Student: The target is a Bacillus protein called group-specific protein: MKLYFKDIHLGDISNANGDGFWMYGDINFTNNISDFKEFLNKMVDENNPSLDDVNPILLDENNWFVSKNDQLEGIGIPAVYFDSNEIEWRWR

The starting antibody Fv, with heavy (HC) and light (LC) chains each numbered sequentially, is: VH: EVKLQESGGGLVQPGGSMKLSCVASGFTFEYYSMSWVRQSPEKGLEWVAEIDPTTSGSATHYAESVKGKFIISRDDSKSRLYLQMNSLRAEDTGIYYCVLNFINPRGNSYWGQGTSVTVSS VL: DIQLTQSPAFMAASPGEKVTITCSVSSSINENRLHWYQQKSETSPKPWIYGTSNLASGVPVRFSGSGSGTSYSLTISSMEAEDAATYYCQQRSNIPYTFGGGTKLEIK

Here is the predicted structure of the unmutated complex.
């Protein structure tokens, strides 16, 4: 599986699994991730939950996808953990 | 700092109605799911209802015990969460907490101080 | 619905004692959906351990959590008087998000 923002490939997902509501897996990032890293870190930062200064296009879940058999499927905004290279998401 | 403050509790007769409110600050309210959880000596902690972020369509989810009786809603312009409680019974007695869960399933949570609801004749 | 059973319902421990509280889950869940709360009298539940093993901000390092599948635990390596409280587990794997019945821990 592959993570996308719009048509931008952000990473390759491996060991994907789900427990009904949530999907989770490991992620290997592309070079495109650098422009998204600050935002994605902020989304999982329990100490700074203010999103007032975030570009609203990043917060529009219609822009987030996971490809599955080369077909983009809509997701909610993913939770990405850069210190462990992990990703969690819900299907839209 | 995340702050959640509930209000609107009190004494109500069986069959009555009550509306709880929670005012929120310290986070961008419209981007987070919000929940109500209640606590009673007899049943302990019970998740009651949840409303999704407005940016995700504000879908509502209910515990079976309150489905059809309670209505969760939100007003993002006021950073407020509501719980309309109808057809109240003694078993609905408890402390009602406003809860923020993060969007990820491993995330932490924030709880208000609670508001007391007593359903008694 | 996913049921959580805590054991013991009540216990007392002397200062310095190791304490273990268990939470059994009626069906297997991902351990990062299992959370613990501490509650003292007259206060709301406080997040204590999230995702099985991550300490919430300000939680002393004598606390730890572990488990997977259907069996989870909260451990205090050395009991202190301030640890006397009721502890609850919660699953957030599927709605309704359910809680355990609680374990009331007292200091001897």
């Amino acid at each position: 599986m592959k993570l996308y923002f719009k048509d931008i490939h952000l990473g390759d997902i491996s060991n994907a699994n789900g427990d009904g509501f949530w999907m989770y897996g490991d992620i290997n990032f592309t070079n495109n991730i650098s422009d998204f890293k600050e935002f994605l870190n902020k989304m999982v930062d329990e100490n700074n939950p203010s999103l007032d200064d975030v570009n609203p296009i990043l917060l529009d879940e219609n822009n987030w996808f996971v490809s599955k058999n080369d077909q983009l499927e809509g997701i909610g905004i993913p939770a990405v953990y850069f210190d462990s290279n992990e990703i969690e998401w819900r299907w839209r | 700092e995340v702050k959640l403050q509930e209000s609107g509790g009190g004494l109500v007769q069986p069959g009555g109605s009550m509306k709880l409110s929670c005012v929120a600050s310290g986070f961008t309210f419209e981007y987070y799911s919000m929940s109500w959880v209640r606590q009673s000596p007899e049943k302990g902690l019970e998740w009651v209802a949840e409303i999704d972020p407005t940016t995700s369509g504000s879908a509502t989810h209910y515990a079976e015990s309150v489905k059809g009786k309670f209505i969760i809603s939100r007003d993002d312009s006021k950073s407020r969460l509501y719980l309309q409680m109808n057809s109240l019974r003694a078993e609905d007695t408890g402390i009602y907490y406003c809860v923020l869960n993060f969007i990820n399933p491993r995330g932490n949570s924030y709880w208000g101080q609670g508001t007391s609801v007593t359903v008694s004749s | 619905d996913i049921q959580l059973t805590q054991s013991p319902a009540f216990m007392a421990a002397s200062p310095g004692e190791k304490v273990t509280i268990t939470c059994s889950v009626s069906s297997s869940i991902n351990e990062n959906r299992l959370h613990w709360y501490q509650q003292k009298s007259e206060t709301s539940p406080k997040p204590w351990i999230y995702g099985t093993s991550n300490l919430a901000s300000g939680v002393p390092v004598r606390f730890s959590g572990s488990g997977s599948g259907t069996s989870y635990s909260l451990t205090i390596s050395s009991m202190e008087a301030e640890d006397a409280a009721t502890y609850y587990c919660q699953q957030r794997s599927n709605i309704p998000y359910t809680f355990g019945g609680g374990t009331k821990l007292e200091i001897k």

Tutor: Every structure and binding verdict here comes from computation, not measurement.

Student: The first step swaps HC Tyr110 to Glu and LC Ser93 to Ala. The tyrosine hydrogen-bonds to the backbone of target Glu46; the serine grazes target Asp19 and Phe21. Is the result predicted to bind more weakly?

Tutor: No, about the same, so the start remains our reference. HC Glu110 has no steady contact and LC Ala93 only brushes the target, suggesting that the tyrosine's bond is dispensable.

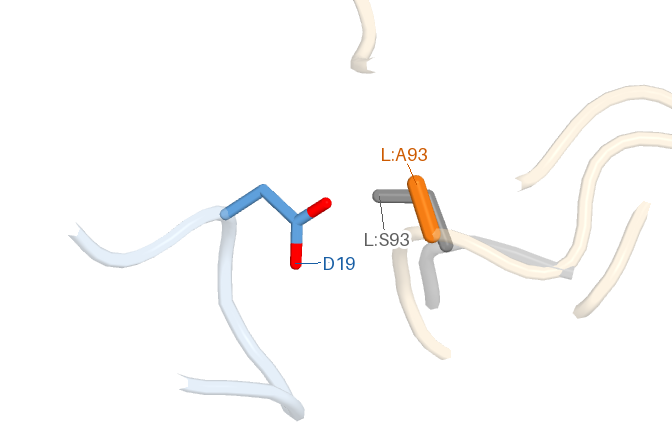
LC Ser93 to Ala near target Asp19, with the old side chain gray, the new one orange and the target blue. Dashes in these pictures mark polar contacts in a single prediction; the text counts only contacts that most of the models share.

Student: Next come HC Thr28 to Ile and LC Arg33 to Asn. The threonine hydrogen-bonds to target Leu51 and Asp52; the arginine salt-bridges target Asp19 and Glu88 and rests on Trp22. Do they affect predicted binding at all?

Tutor: Not really, and neither is kept. HC Ile28 packs against target Leu59, while LC Asn33 hydrogen-bonds to target Asp19 and Tyr24. The new contacts may offset those lost.

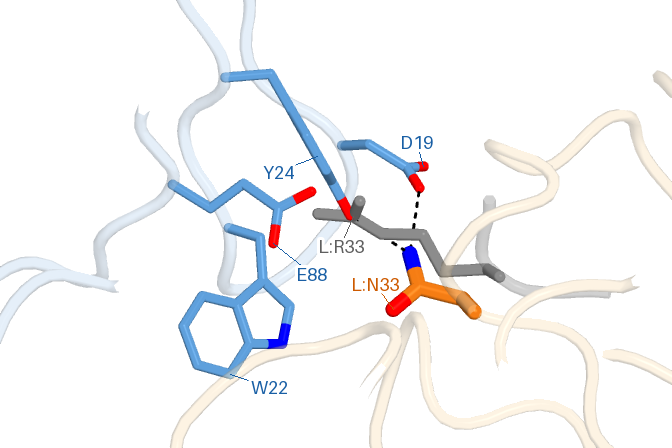
LC Arg33 to Asn, with target Asp19, Trp22, Tyr24 and Glu88.

Student: Is predicted binding lost with HC Tyr32 to Asn plus LC Asn94 to Leu? The tyrosine bonds to the backbone of target Pro49 and leans on Leu51; the asparagine skims target Asp19 and Phe21.

Tutor: Yes, it declines. The variant can't be placed reliably on the target, so there are no contacts to read. I suspect the tyrosine, which had more to lose.

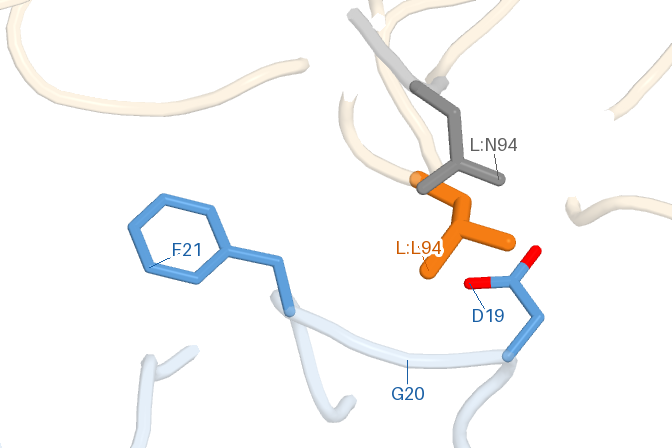
LC Asn94 to Leu, with target Asp19, Gly20 and Phe21.

Student: Now HC Tyr110 to Asn joins LC Arg33 to Asn, replacing the residues that bond to target Glu46, Asp19 and Glu88. True or false: this should outperform the reference.

Tutor: False, they tie in the prediction, and the reference stays. HC Asn110 finds no lasting partner and LC Asn33 hardly reaches target Asp19, though the LC Asn30 backbone now bonds to it. Those salt bridges seem replaceable here.

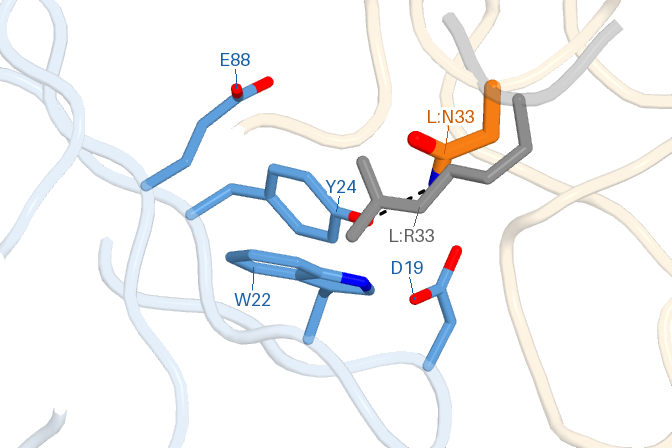
LC Arg33 to Asn, with target Asp19, Trp22, Tyr24 and Glu88.

Student: Evaluate HC Tyr31 to Leu with HC Asn108 to Ser. The tyrosine lies against target Leu51 and Leu59; the asparagine touches and hydrogen-bonds to target Glu46. Better, worse or equivalent?

Tutor: A better predicted binder, and our new reference. HC Leu31 keeps both leucine contacts, and HC Ser108 bonds to target Glu46 through its own backbone. Leucine may suit that greasy patch, but LC Asn94 also gains a bond to target Gly20, and neither swap can claim sole credit.

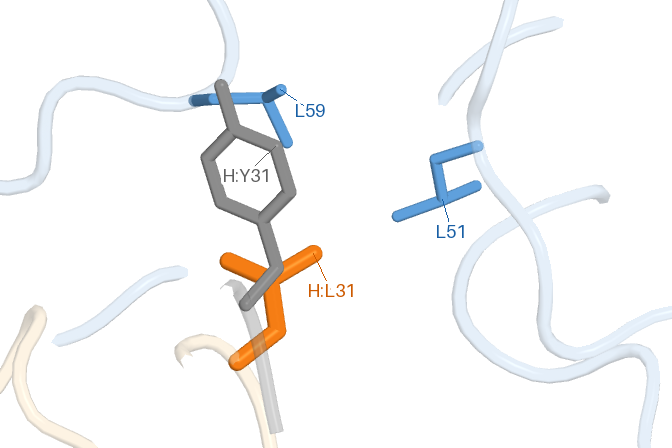
HC Tyr31 to Leu, with target Leu51 and Leu59.

Student: Tag LC Arg33 to Ile plus LC Ser57 to Asn as better, worse or tie. The arginine pairs with target Asp19 and Glu88; the serine just brushes target Asn47.

Tutor: Worse, as modelled. LC Ile33 and Asn57 make only glancing contact, and LC Glu31 ends up near the like-charged target Glu86. Asparagine at LC 33 was tolerated earlier, so these acids may simply need a polar neighbour.

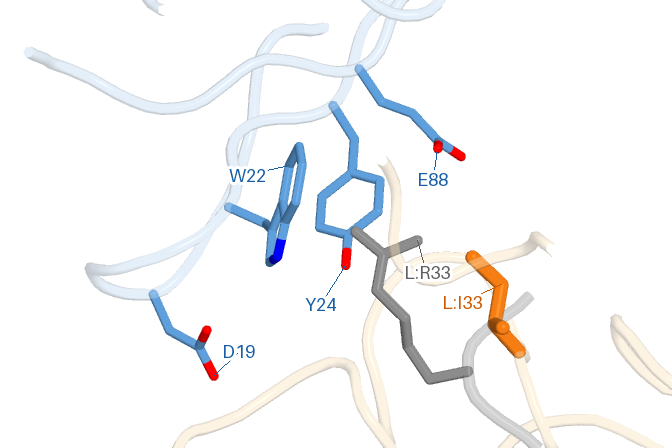
LC Arg33 to Ile, with target Asp19, Trp22, Tyr24 and Glu88.

Student: Do HC Ile103 to Thr and HC Arg106 to Tyr make a weaker binder? The isoleucine sits against target Met43 and Ala79; the arginine lies on target Tyr81 and salt-bridges Glu86.

Tutor: Yes, far weaker by prediction, with no trustworthy pose. Removing a hydrophobic contact and a charge pair together probably undermines CDR-H3, the third heavy-chain loop, though I can't divide the blame.

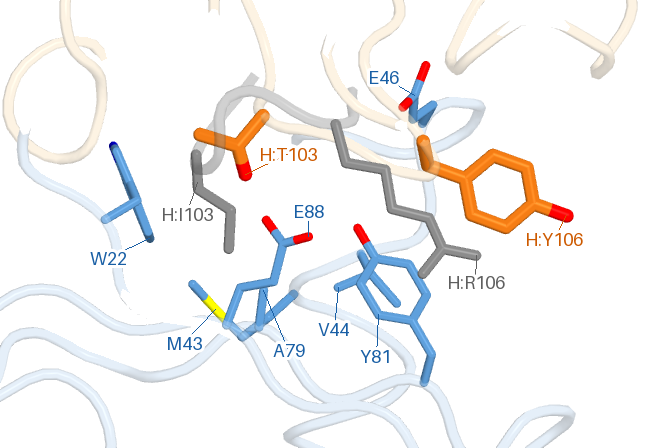
HC Ile103 to Thr and HC Arg106 to Tyr, laid onto the reference's pose, with target Met43, Ala79, Tyr81 and Glu88.

Student: Do HC Asn104 to Lys and LC Ser93 to Glu change anything? The asparagine packs on target Trp22 and Ala79 and bonds to Tyr81 and Glu88; the serine bonds to target Asp19 and Gly20.

Tutor: Yes, they weaken predicted binding. HC Lys104 retains only target Trp22, LC Glu93 bonds to target Tyr24 instead, and LC Arg33 loses target Asp19. Lysine likely can't copy the compact amide's bonds, and glutamate may repel that aspartate.

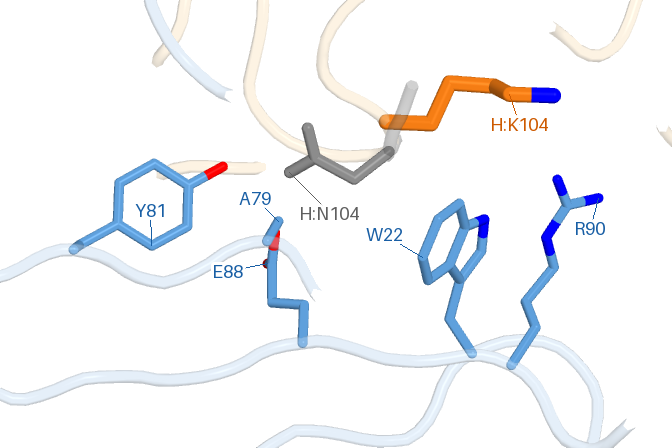
HC Asn104 to Lys, with target Trp22, Ala79, Tyr81 and Glu88.

Student: Is binding lost with HC Phe102 to Leu and HC Ile103 to Leu? The ring covers target Val44, Asp45 and Glu46; the isoleucine meets target Met43 and Ala79.

Tutor: Yes, it is predicted to decline. HC Leu102 keeps only target Glu46, HC Leu103 only target Met43, and neighbouring HC Asn104 loses packing. Shape seems to matter beyond hydrophobicity.

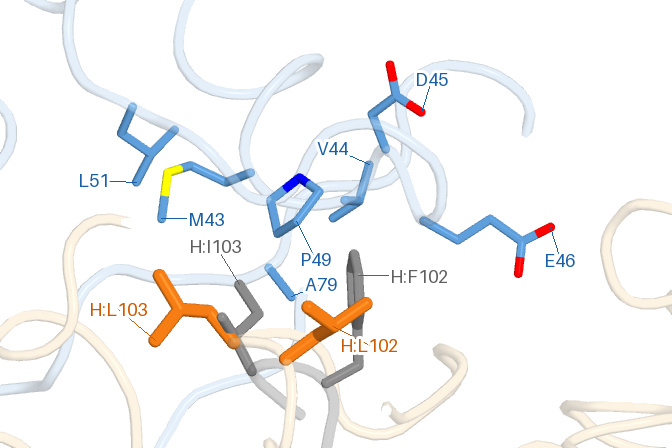
HC Phe102 to Leu and HC Ile103 to Leu, with target Met43 through Glu46 and Ala79.

Student: HC Tyr32 bonds to the backbone of target Pro49. True or false: HC Tyr32 to Trp alone would beat the reference.

Tutor: False, it is expected to underperform. Tryptophan packs against the proline without that bond, and HC Asn104 loses its packing on target Trp22 and Ala79. The bulkier ring may disturb the nearby loop.

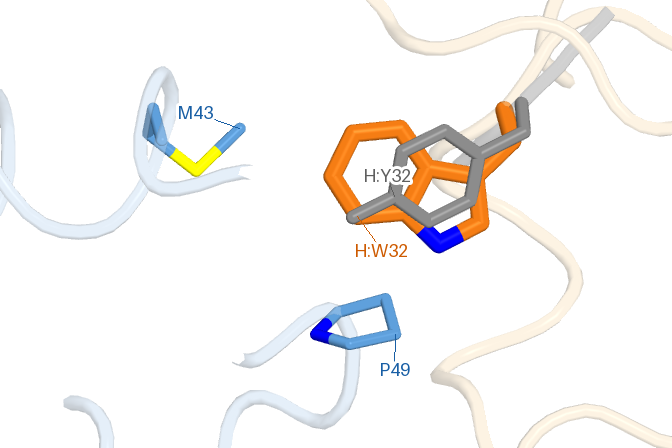
HC Tyr32 to Trp, with target Met43 and Pro49.

Student: Evaluate HC Tyr32 to Val with LC Arg33 to Pro, at the contacts with target Pro49, Asp19 and Glu88.

Tutor: A worse predicted binder. HC Val32 holds no steady contact, and LC Pro33 merely grazes target Tyr24. Neither side chain can hydrogen-bond, and either swap could be responsible.

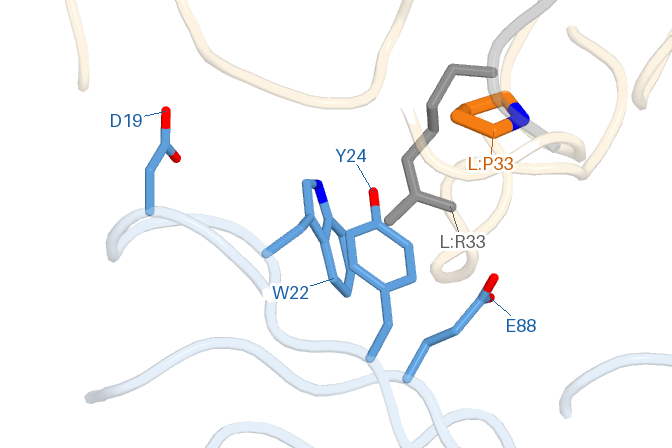
LC Arg33 to Pro, with target Asp19, Trp22, Tyr24 and Glu88.

Student: How would you tag HC Thr55 to Met plus HC Ser108 to Lys? The threonine touches target Glu61; the serine's backbone bonds to target Glu46.

Tutor: Better, in the prediction, so this becomes the reference. HC Met55 still touches target Glu61. HC Lys108 keeps the backbone bond, lies along target Glu46 and hydrogen-bonds to Asn47. Its reach and positive charge plausibly suit this acidic loop, though the methionine may contribute.

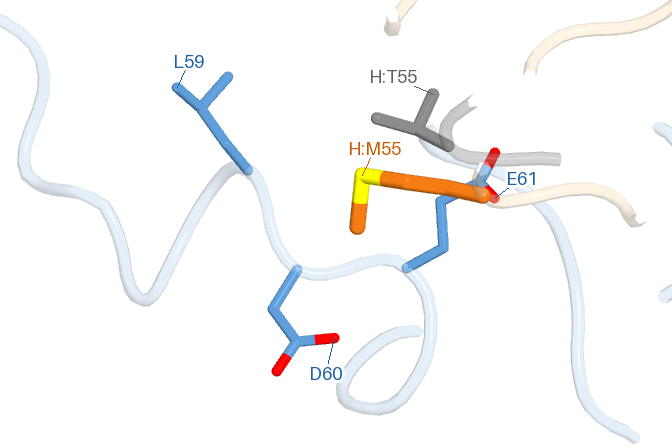
HC Thr55 to Met, with target Leu59, Asp60 and Glu61.

Student: HC Ser56 hydrogen-bonds to target Glu61. Does HC Ser56 to Tyr weaken the binder?

Tutor: No, predicted binding is stronger, and we carry it forward. The tyrosine gives up that bond and packs against target Gly76 and Arg90. Glycine leaves room for a ring, and arginine offers a flat face, which likely outweighs the loss.

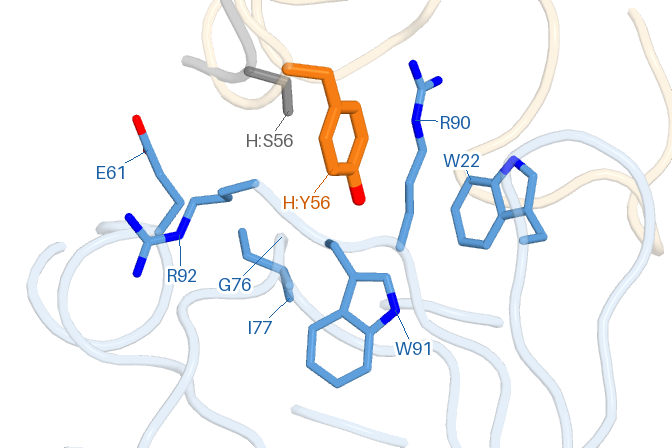
HC Ser56 to Tyr, with target Glu61, Gly76 and Arg90.

Student: Do HC Thr28 to Ser and HC Thr54 to Ser do anything? The first threonine now only skims target Pro49 and Leu51; the second has no consistent contact.

Tutor: Not really, they come out neutral in the model and aren't kept. HC Ser28 bonds to the backbone of target Leu51, while HC Ser54 stays unengaged. Neither methyl group seems important.

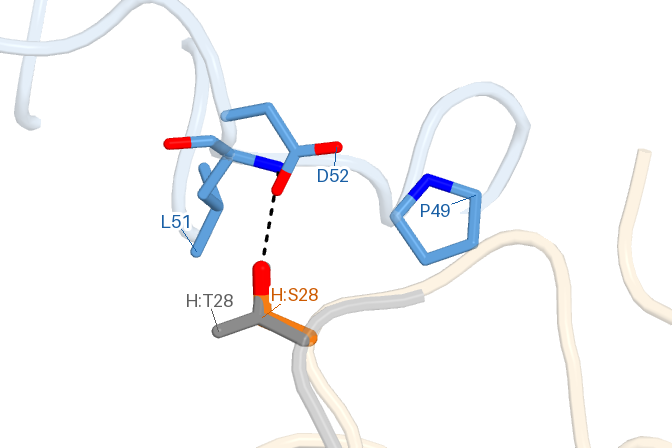
HC Thr28 to Ser, with target Pro49, Leu51 and Asp52.

Student: Is binding lost with HC Tyr32 to Ile, again at the bond to target Pro49?

Tutor: Yes, predicted binding falls. Isoleucine makes no steady contact, and HC Phe102 and Asn104 each lose a packing partner. Tyrosine's bond vanished without penalty in the second step, so its ring's fit probably matters too.

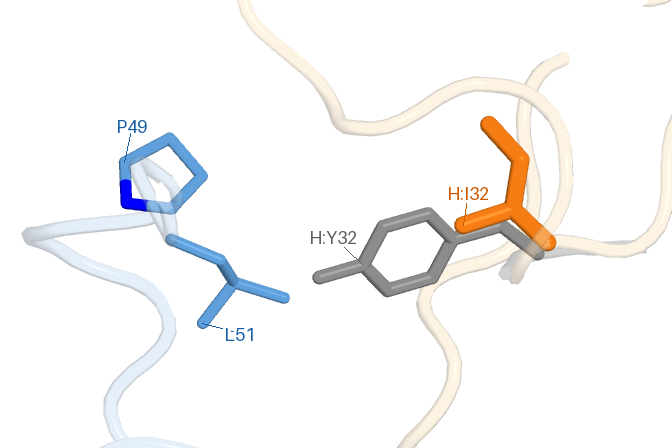
HC Tyr32 to Ile, with target Pro49 and Leu51.

Student: Take HC Thr28 to Ser with HC Phe102 to Leu. The threonine grazes target Pro49 and Leu51; the ring now spans target Met43 through Glu46, plus Pro49. True or false: this beats the reference.

Tutor: False, it is predicted to fall short. HC Ser28 hardly touches target Leu51, and HC Leu102 reaches only target Glu46. That serine was tolerated before, which points to the missing ring.

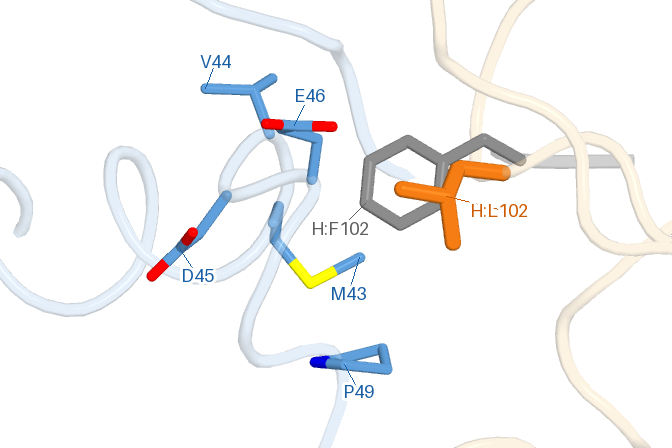
HC Phe102 to Leu, with target Met43 through Glu46 and Pro49.

Student: Evaluate HC Phe102 to Leu, on that same stretch, with LC Asn94 to Arg, where the asparagine brushes target Gly20.

Tutor: Worse, by prediction. LC Arg94 salt-bridges target Asp19, but HC Leu102 again holds only target Glu46, and HC Asn104 loses target Trp22, Ala79 and Glu88. The added charge pair apparently can't compensate.

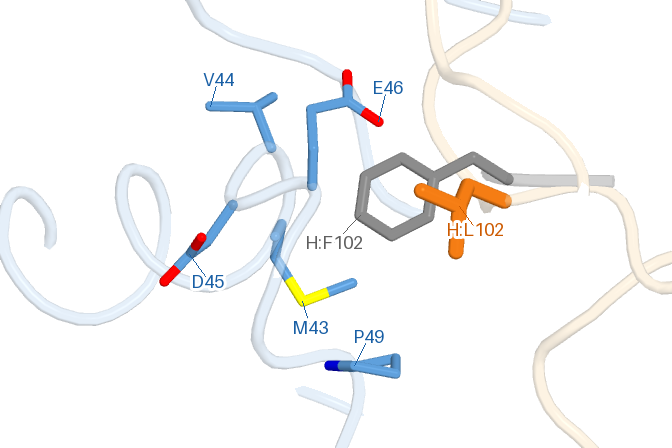
HC Phe102 to Leu, with target Met43 through Glu46 and Pro49.

Student: Which design is best overall?

Tutor: The one carrying HC Tyr31 to Leu, Thr55 to Met, Ser56 to Tyr and Asn108 to Lys, the last by way of serine. It has a confidently modelled interface and is predicted to bind far better than the start: VH: EVKLQESGGGLVQPGGSMKLSCVASGFTFELYSMSWVRQSPEKGLEWVAEIDPTMYGSATHYAESVKGKFIISRDDSKSRLYLQMNSLRAEDTGIYYCVLNFINPRGKSYWGQGTSVTVSS VL: DIQLTQSPAFMAASPGEKVTITCSVSSSINENRLHWYQQKSETSPKPWIYGTSNLASGVPVRFSGSGSGTSYSLTISSMEAEDAATYYCQQRSNIPYTFGGGTKLEIK

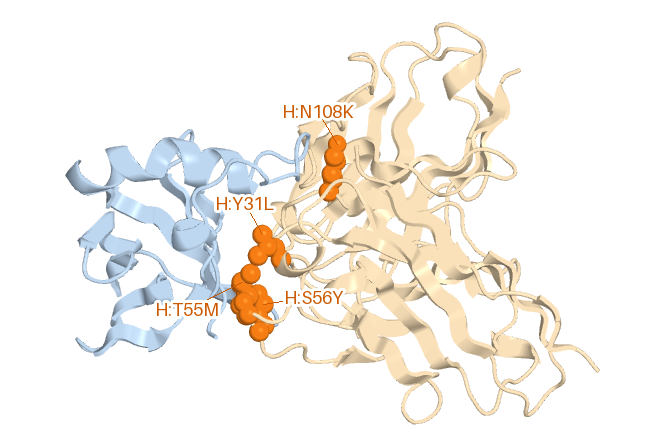
The final complex, with the target pale blue, the binder pale orange and side chains that differ from the start as orange spheres.

Student: So what does this target want?

Tutor: The predictions favor an intact CDR-H3: HC Phe102 spread over target Met43 through Glu46, HC Ile103 against target Met43 and Ala79, HC Asn104 bonding to target Tyr81 and Glu88, and HC Arg106 pairing with target Glu86. These were only changed in pairs, so their individual shares are uncertain.

The clearest preferences are tyrosine at HC 32, beside target Pro49, and tyrosine over serine at HC 56, against target Gly76 and Arg90. HC Leu31, Met55 and Lys108 each helped as part of a pair, while HC 28, 54 and 110 look tolerant. Keep LC 33 polar, and avoid trading fitted rings for aliphatic side chains or bringing acids near target Asp19.